Design review of an antibody Fv against YhbY

The target is the RNA-binding protein YhbY from Coxiellaceae.

Target sequence (residues unprefixed): MMLTRSFQKTLIAKAHSLKPVVQLGQNGLTPAVHDEIDVQLLKHELIKIKLNVQDKEAFEELVRLIPEKHQAFCIQSIGRTIVLYKENPNLRK

Starting Fv (heavy H: and light L:, each numbered sequentially): VH: QVHLEESGGGLVKPGGSLRLSCVASGFRFYGYAMSWIRQAPGKGLEWLSYISGFSTYISNADSMKGRFTISRDNARSSLYLQVHSLRVEDTAVYYCAREPNNYDLYSMIFAHWGQGTLVTVSS VL: QSALTQPPSASGTPGQRVTISCSGSSSTIEEGDAHWYQQLPGTAPKLLIYSDDERESGVPDRFSGSRSGTSASLAISGLRSEDEADYYCAAVDVSSESLVFGTGTKVTVL

Here is the predicted structure of the unmutated complex.
Amino acid sequence: MMLTRSFQKTLIAKAHSLKPVVQLGQNGLTPAVHDEIDVQLLKHELIKIKLNVQDKEAFEELVRLIPEKHQAFCIQSIGRTIVLYKENPNLRK
Amino acid sequence: QVHLEESGGGLVKPGGSLRLSCVASGFRFYGYAMSWIRQAPGKGLEWLSYISGFSTYISNADSMKGRFTISRDNARSSLYLQVHSLRVEDTAVYYCAREPNNYDLYSMIFAHWGQGTLVTVSS
Amino acid sequence: QSALTQPPSASGTPGQRVTISCSGSSSTIEEGDAHWYQQLPGTAPKLLIYSDDERESGVPDRFSGSRSGTSASLAISGLRSEDEADYYCAAVDVSSESLVFGTGTKVTVL
Repeated sequence: MMLTRSFQKTLIAKAHSLKPVVQLGQNGLTPAVHDEIDVQLLKHELIKIKLNVQDKEAFEELVRLIPEKHQAFCIQSIGRTIVLYKENPNLRK
Repeated sequence: QVHLEESGGGLVKPGGSLRLSCVASGFRFYGYAMSWIRQAPGKGLEWLSYISGFSTYISNADSMKGRFTISRDNARSSLYLQVHSLRVEDTAVYYCAREPNNYDLYSMIFAHWGQGTLVTVSS
Repeated sequence: QSALTQPPSASGTPGQRVTISCSGSSSTIEEGDAHWYQQLPGTAPKLLIYSDDERESGVPDRFSGSRSGTSASLAISGLRSEDEADYYCAAVDVSSESLVFGTGTKVTVL
């Protein structure tokens, strides 16, 4: 489901105070990092990730790959950080 | 340099089927979202279908549901549109298009277009 | 199948400013971004403006975009004969997860 502009604005505002909960190093999106991102999205829906990748093309590929692989939205990309959102309806039972 | 080339158009009778192809070159096809858009003679642009860079998300126009199927083969740098049950009103130039370099998943912005392939449906 | 509404035509003389409106809805222009495409006769569309007001690479700064509420606008300042083309707005309809094009505007340079 696509995000509305108004909802995306609320997520961006909330993201300002987040600290990275996952960091990717030179090895990129390993199975262990993938699993950690999944866990953090399930717990918090909105998370910040740091991408410690110097190569520009590798960085741009990760910015495309990570949101799609996790079926999440990238709501913000600033410097070497991205913010992901994935709704978890179970948090609202 | 980004290049997209459509093929597979032609003259077809109503009720027929076609498979349109779009071959990409000059960039790394894997990971870029793609779309099909058509334009009937003398008419405006009509979006048909969108497929994300890794094929995990597909969106189709309601008018195309059940008759058109988008797919991609990243190993062949190719995008496809399978078209069934063709009607006279499906007569159009069919374009493939690619998202811009800068990332905005699901934004449906298309910076690179092919020159199109003509499909004529005539009884 | 709702298209974004544009005037069917607009005209000006060289050097003038031409504006093209694009009327949408809360689920399109208001909650999604507007984009603009130019289509020269016999050619494929070309992206001019994306995300309301961002110019695509190579697009002259005499092309500009804006949005207000449920409407978007494209302005062409310093009109030139090569600007004679069809212009389409586009936006995602967030409620249907689909892309919607405008009805198109033919710009004529007199």

All structures and outcomes here are computed predictions, untested by experiment.

Trial 1. H:F54E with H:T56R is predicted to leave the binder holding the target far less tightly. In the parent's CDR-H2, H:F54 lies against target helix residues R64, L65 and E68, and H:T56 hydrogen-bonds to E68. The variant cannot be placed reliably, so its contacts are unknown. The starting design stays.

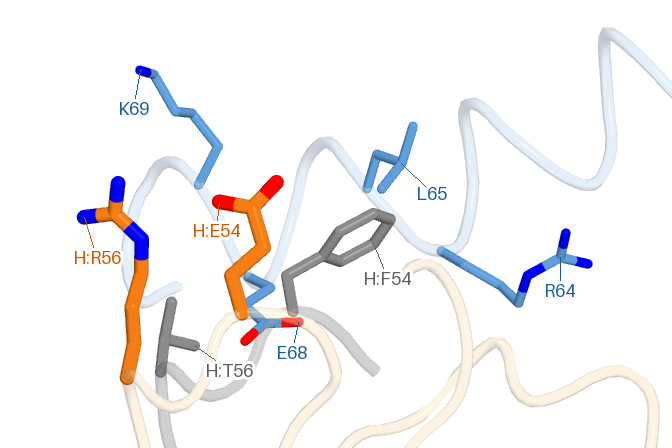
H:F54E and H:T56R, with old side chains gray, new ones orange, and target R64, L65, E68 and K69 blue. In every panel, a dashed line is a polar contact in that particular model; the text goes by what most predictions agree on, which may be fewer bonds.

Trial 2. Assessed alone, H:T56R is predicted to underperform the parent. Arginine keeps the backbone hydrogen bond to E68 but loses threonine's side-chain bond, and the pose shifts, perhaps to accommodate its length. The mutation is dropped. The milder loss suggests that H:F54E adds to the damage in trial 1.

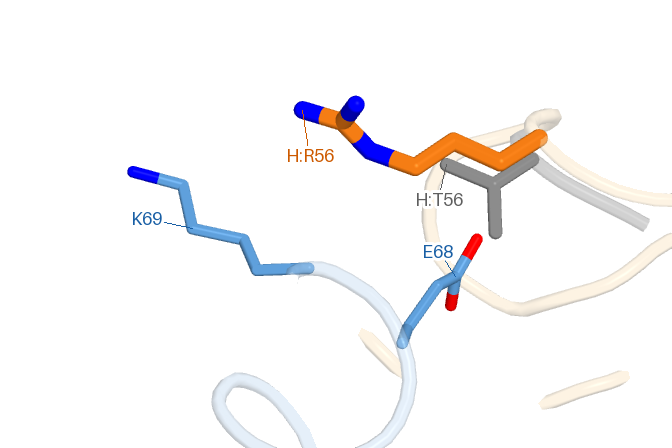
H:T56R beside target E68 and K69.

Trial 3. With H:Y106F and L:D33E, modelled engagement with the target likely remains steady. The CDR-H3 ring moves from F73 to M2, and the longer CDR-L1 acid loses its salt bridge to R5. New salt bridges elsewhere, including H:E99 to R64, may compensate. Neither mutation is kept.

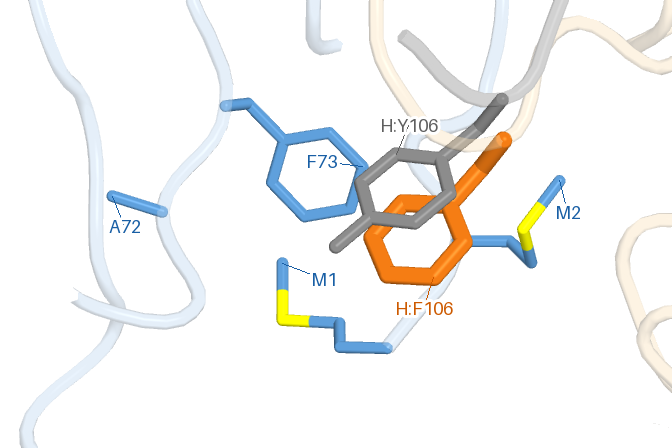
H:Y106F with target M2 and F73.

Trial 4. Flagging H:R28K with H:D104Y: predicted tighter than the parent. Lysine preserves the salt bridge to E61. In CDR-H3, an aspartate with no stable contact becomes a tyrosine resting on target strand residues C74 and I75. That added packing is a plausible cause, though the mutations are not separated. Both carry forward.

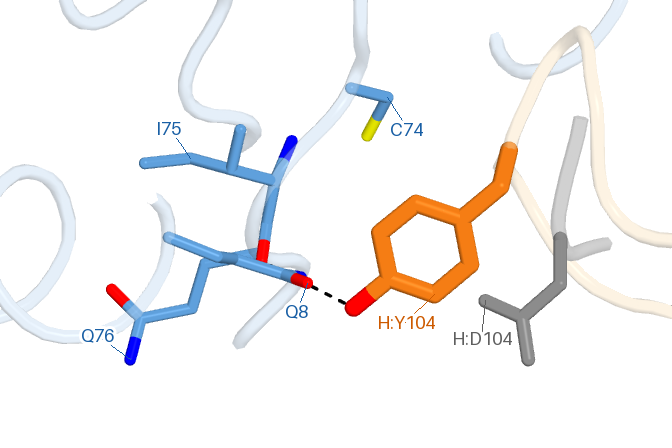
H:D104Y near target C74, I75 and Q76.

Trial 5. H:G53H with H:L105F probably leaves predicted binding far weaker. The parent meets E68 through the H:G53 backbone and the H:L105 side chain. Larger residues may crowd this area, but the variant has no dependable pose to confirm it. Both are discarded.

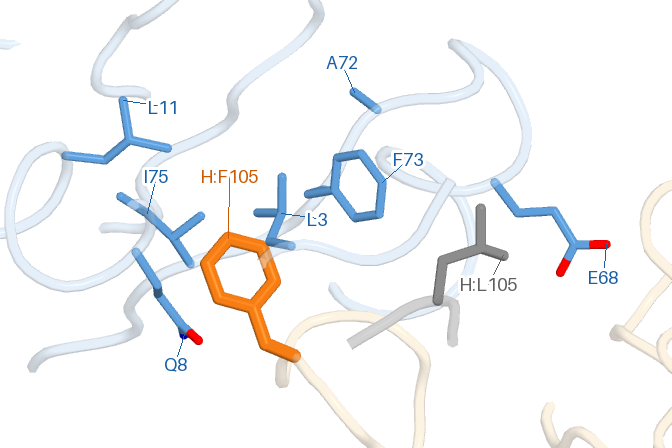
H:L105F, laid onto the parent's pose, among target Q8, E68, F73 and I75.

Trial 6. Assessed together, H:Y30S and H:Y104D fall far below the parent in the predictions. H:Y30 only grazes E61, whereas H:Y104 covers C74 and I75. Losing the latter ring seems the likelier cause, although the mutations are paired and the variant's placement is uncertain. The parent stands.

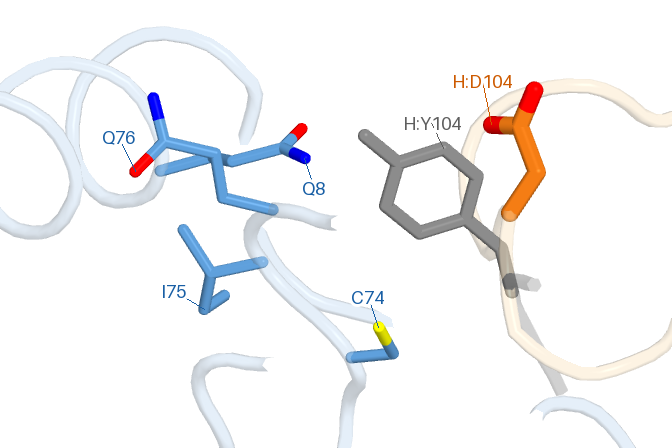
H:Y104D near target C74, I75 and Q76.

Trial 7. The H:L105A variant's computed engagement likely intensifies. Leucine leans on E68, while alanine makes no consistent contact, so the contacts do not explain the gain. A small side chain may let CDR-H3 settle more easily. This variant becomes the parent.

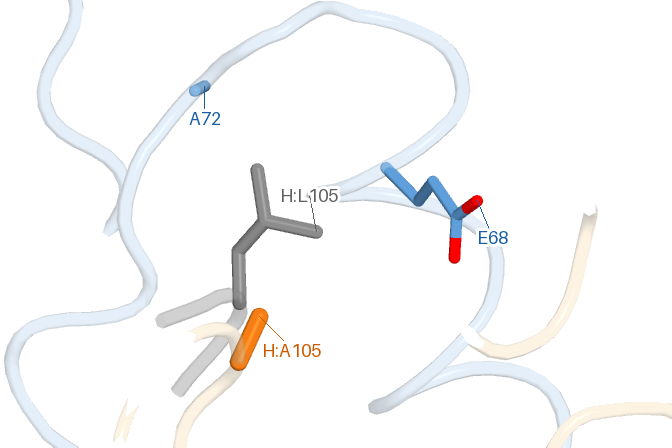
H:L105A with target E68 and A72.

Trial 8. Flagging H:G53P with H:F54E: predicted far looser than the parent. Both original backbones hydrogen-bond to E68, and no reliable pose emerges after the change. Proline removes a backbone NH, while glutamate replaces the ring covering R64 and L65, which may leave the helix poorly gripped. Neither is retained.

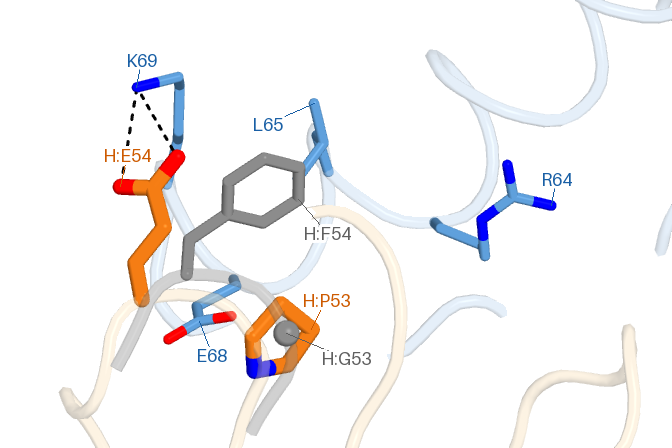
H:G53P and H:F54E beside target R64, L65, E68 and K69.

Trial 9. Together, H:K28R, H:S52G, H:S55G and H:Y57Q probably weaken predicted binding. H:R28 forms a salt bridge with E61 and H:Q57 meets E68, but H:G52 lacks the hydroxyl that bonds to E68. Elsewhere, H:Y106 leaves F73 and L:E97 loses its hydrogen bond to M1. No single mutation can be blamed, and the parent stays.

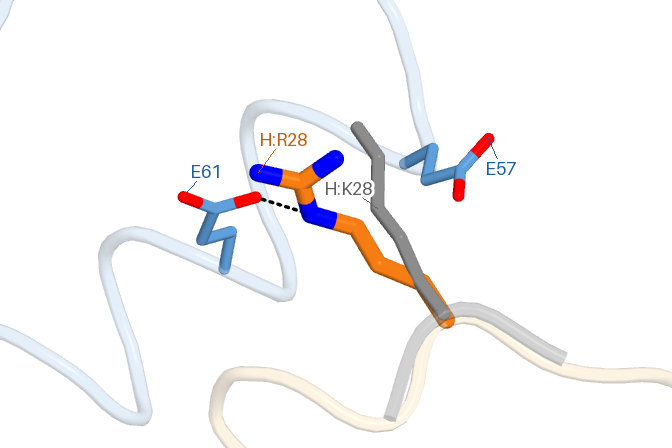
H:K28R with target E57 and E61.

Trial 10. Assessed as a pair, H:G31A and H:Y106N are predicted to outperform the parent. H:A31, like the glycine, only brushes R64. H:N106 trades tyrosine's contact with F73 for packing against M2 and L3, plus a hydrogen bond to the L3 backbone. A short amide may suit this loop's available backbone, though new CDR-H3 contacts with R64 could also contribute. Both carry forward.

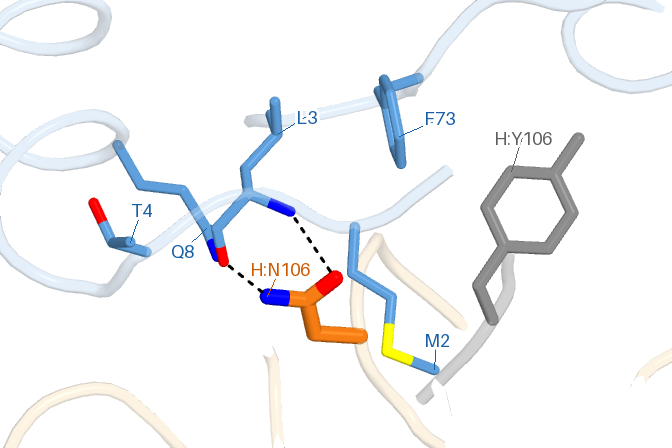
H:Y106N, with the old binder laid onto the new pose, near target M2, L3 and F73.

Trial 11. The H:Y57K variant's modelled engagement likely strengthens. Both side chains merely skim M1 and M2, so local contacts offer no explanation. The benefit may be indirect, as H:Y103 gains a hydrogen bond to the C74 backbone and L:V94 reaches M2. The lysine is adopted.

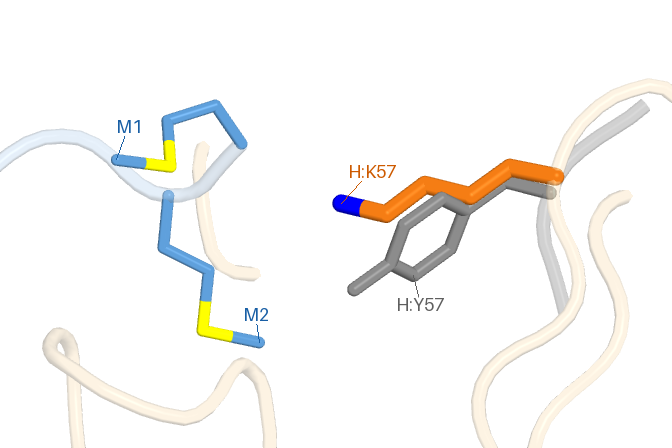
H:Y57K beside target M1 and M2.

Trial 12. Flagging H:G53L, H:F54E, H:K57R and H:S107P: predicted tighter than the parent. H:L53 now covers R64, L65 and E68, while H:E54 forms a salt bridge with K69 despite sitting near the like-charged E68. H:R57 hydrogen-bonds to the M1 backbone, and H:P107 adds contact with M2. Leucine may take over phenylalanine's hydrophobic role, which would explain why H:F54E is tolerated here, unlike in trials 1 and 8. All four carry forward, with their individual effects unresolved.

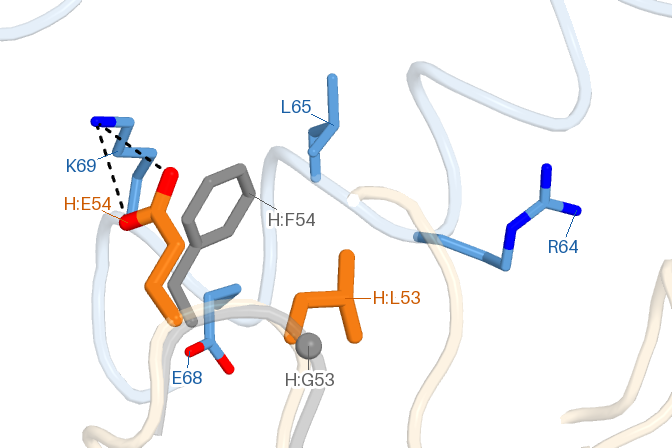
H:G53L and H:F54E beside target R64, L65, E68 and K69.

Trial 13. H:L53P is expected to leave the binder holding less tightly. Proline retains only the L65 contact, and H:Y104 loses its hold on I75 and its hydrogen bond to S77. Leucine's reach appears to help seat the binder across both helix and strand. Leucine stays.

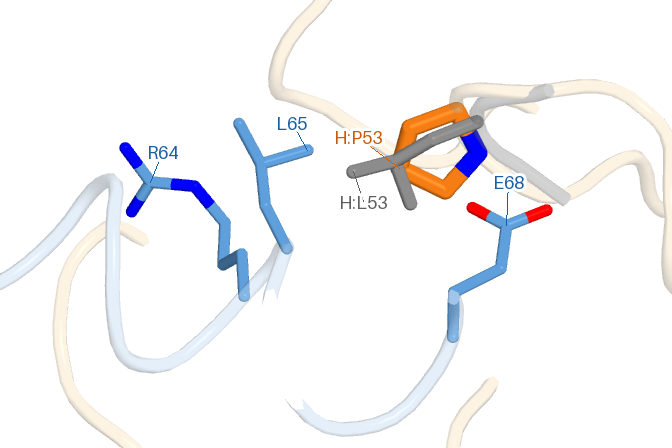
H:L53P with target R64, L65 and E68.

Trial 14. Assessed singly, H:T56I is predicted to perform like the parent. Isoleucine gives up the hydrogen bond to E68 but lies against E68 and Q71. Meanwhile, H:E54 loses both its K69 salt bridge and its unfavorable approach to E68. These changes may cancel out, and threonine is retained.

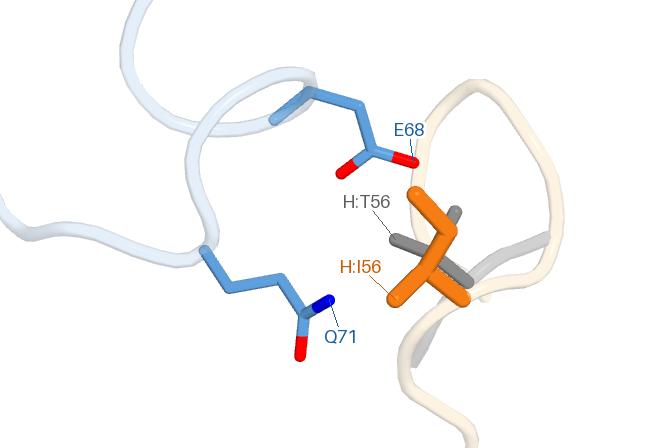
H:T56I near target E68 and Q71.

Trial 15. The H:L53H variant's computed engagement likely fades sharply. Histidine hydrogen-bonds to E68 but no longer covers R64, and H:Y104 comes away from C74, I75 and Q76. The new polar bonds seem a poor exchange for that packing. The parent is unchanged.

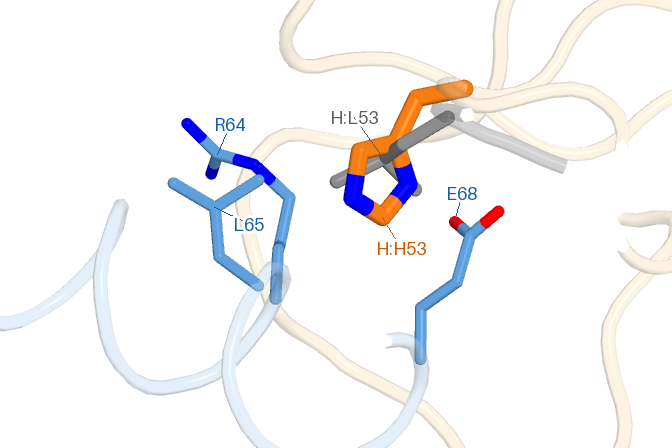
H:L53H with target R64, L65 and E68.

Trial 16. Flagging H:L53I with L:E97K: predicted looser than the parent. Isoleucine touches the same helix residues as leucine, yet H:Y104 again loses strand contacts. In CDR-L3, lysine forfeits glutamate's hydrogen bond to the M1 backbone and scarcely reaches M1 or M2. Either the altered branching or the charge reversal could be responsible, and neither is kept.

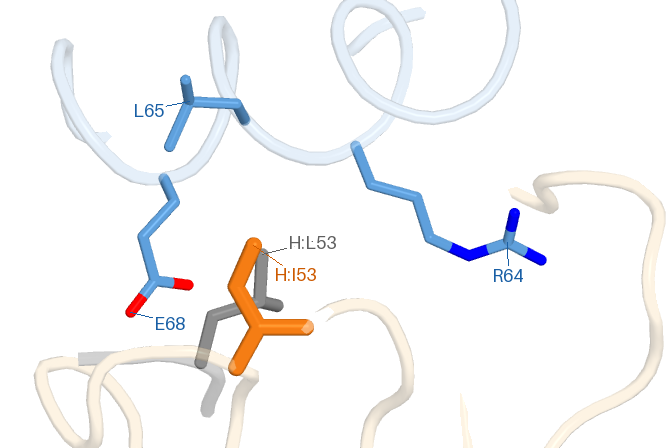
H:L53I with target R64, L65 and E68.

Trial 17. H:Y104F probably leaves predicted binding just as tight. Phenylalanine covers the same stretch, C74 through S77, without the hydrogen bond to S77. This suggests that the ring matters more than the hydroxyl. The parent keeps its tyrosine.

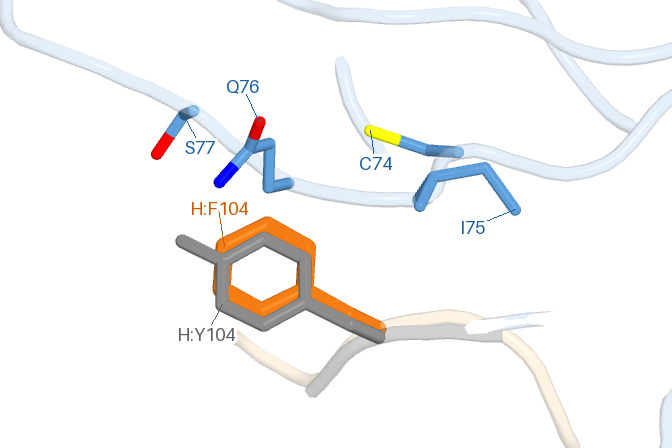
H:Y104F along target C74, I75, Q76 and S77.

The best design overall comes from trial 12: VH: QVHLEESGGGLVKPGGSLRLSCVASGFKFYAYAMSWIRQAPGKGLEWLSYISLESTRISNADSMKGRFTISRDNARSSLYLQVHSLRVEDTAVYYCAREPNNYYANPMIFAHWGQGTLVTVSS VL: QSALTQPPSASGTPGQRVTISCSGSSSTIEEGDAHWYQQLPGTAPKLLIYSDDERESGVPDRFSGSRSGTSASLAISGLRSEDEADYYCAAVDVSSESLVFGTGTKVTVL

It carries H:R28K, H:G31A, H:G53L, H:F54E, H:Y57R, H:D104Y, H:L105A, H:Y106N and H:S107P, with the light chain unchanged. Its interface is confidently modelled, and its predicted binding is far better than the starting design's.

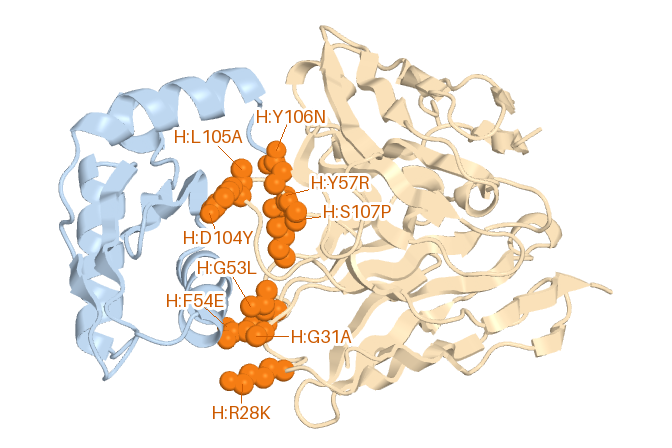
The final complex, with the target pale blue, the binder pale orange and side chains that differ from the start as orange spheres.

On the target helix, the predictions favor hydrophobic cover over R64 and L65, with leucine preferred at H:53. Around it sit polar partners: a base at H:28 for E61, and hydroxyls at H:52 and H:56 for E68, although isoleucine also serves at H:56. Along the C74–S77 strand, they favor an aromatic ring at H:104 beside a small residue at H:105.

At the target's N-terminus, the favored design places asparagine at H:106 against the L3 backbone and surrounds M2 with nonpolar H:P107, H:M108, L:V92 and L:V94. H:R57 and L:E97 bond to the M1 backbone. The CDR-L1 backbone, L:D33 and L:D52 hold R5, though most of these light-chain contacts are untested by mutation.

The predictions disfavor proline or histidine at H:53, arginine at H:56, and changes that lift H:Y104 off the strand. Glutamate at H:54 fares poorly in the combinations that leave CDR-H2 without its phenylalanine or leucine against the helix, so it is best kept alongside H:L53.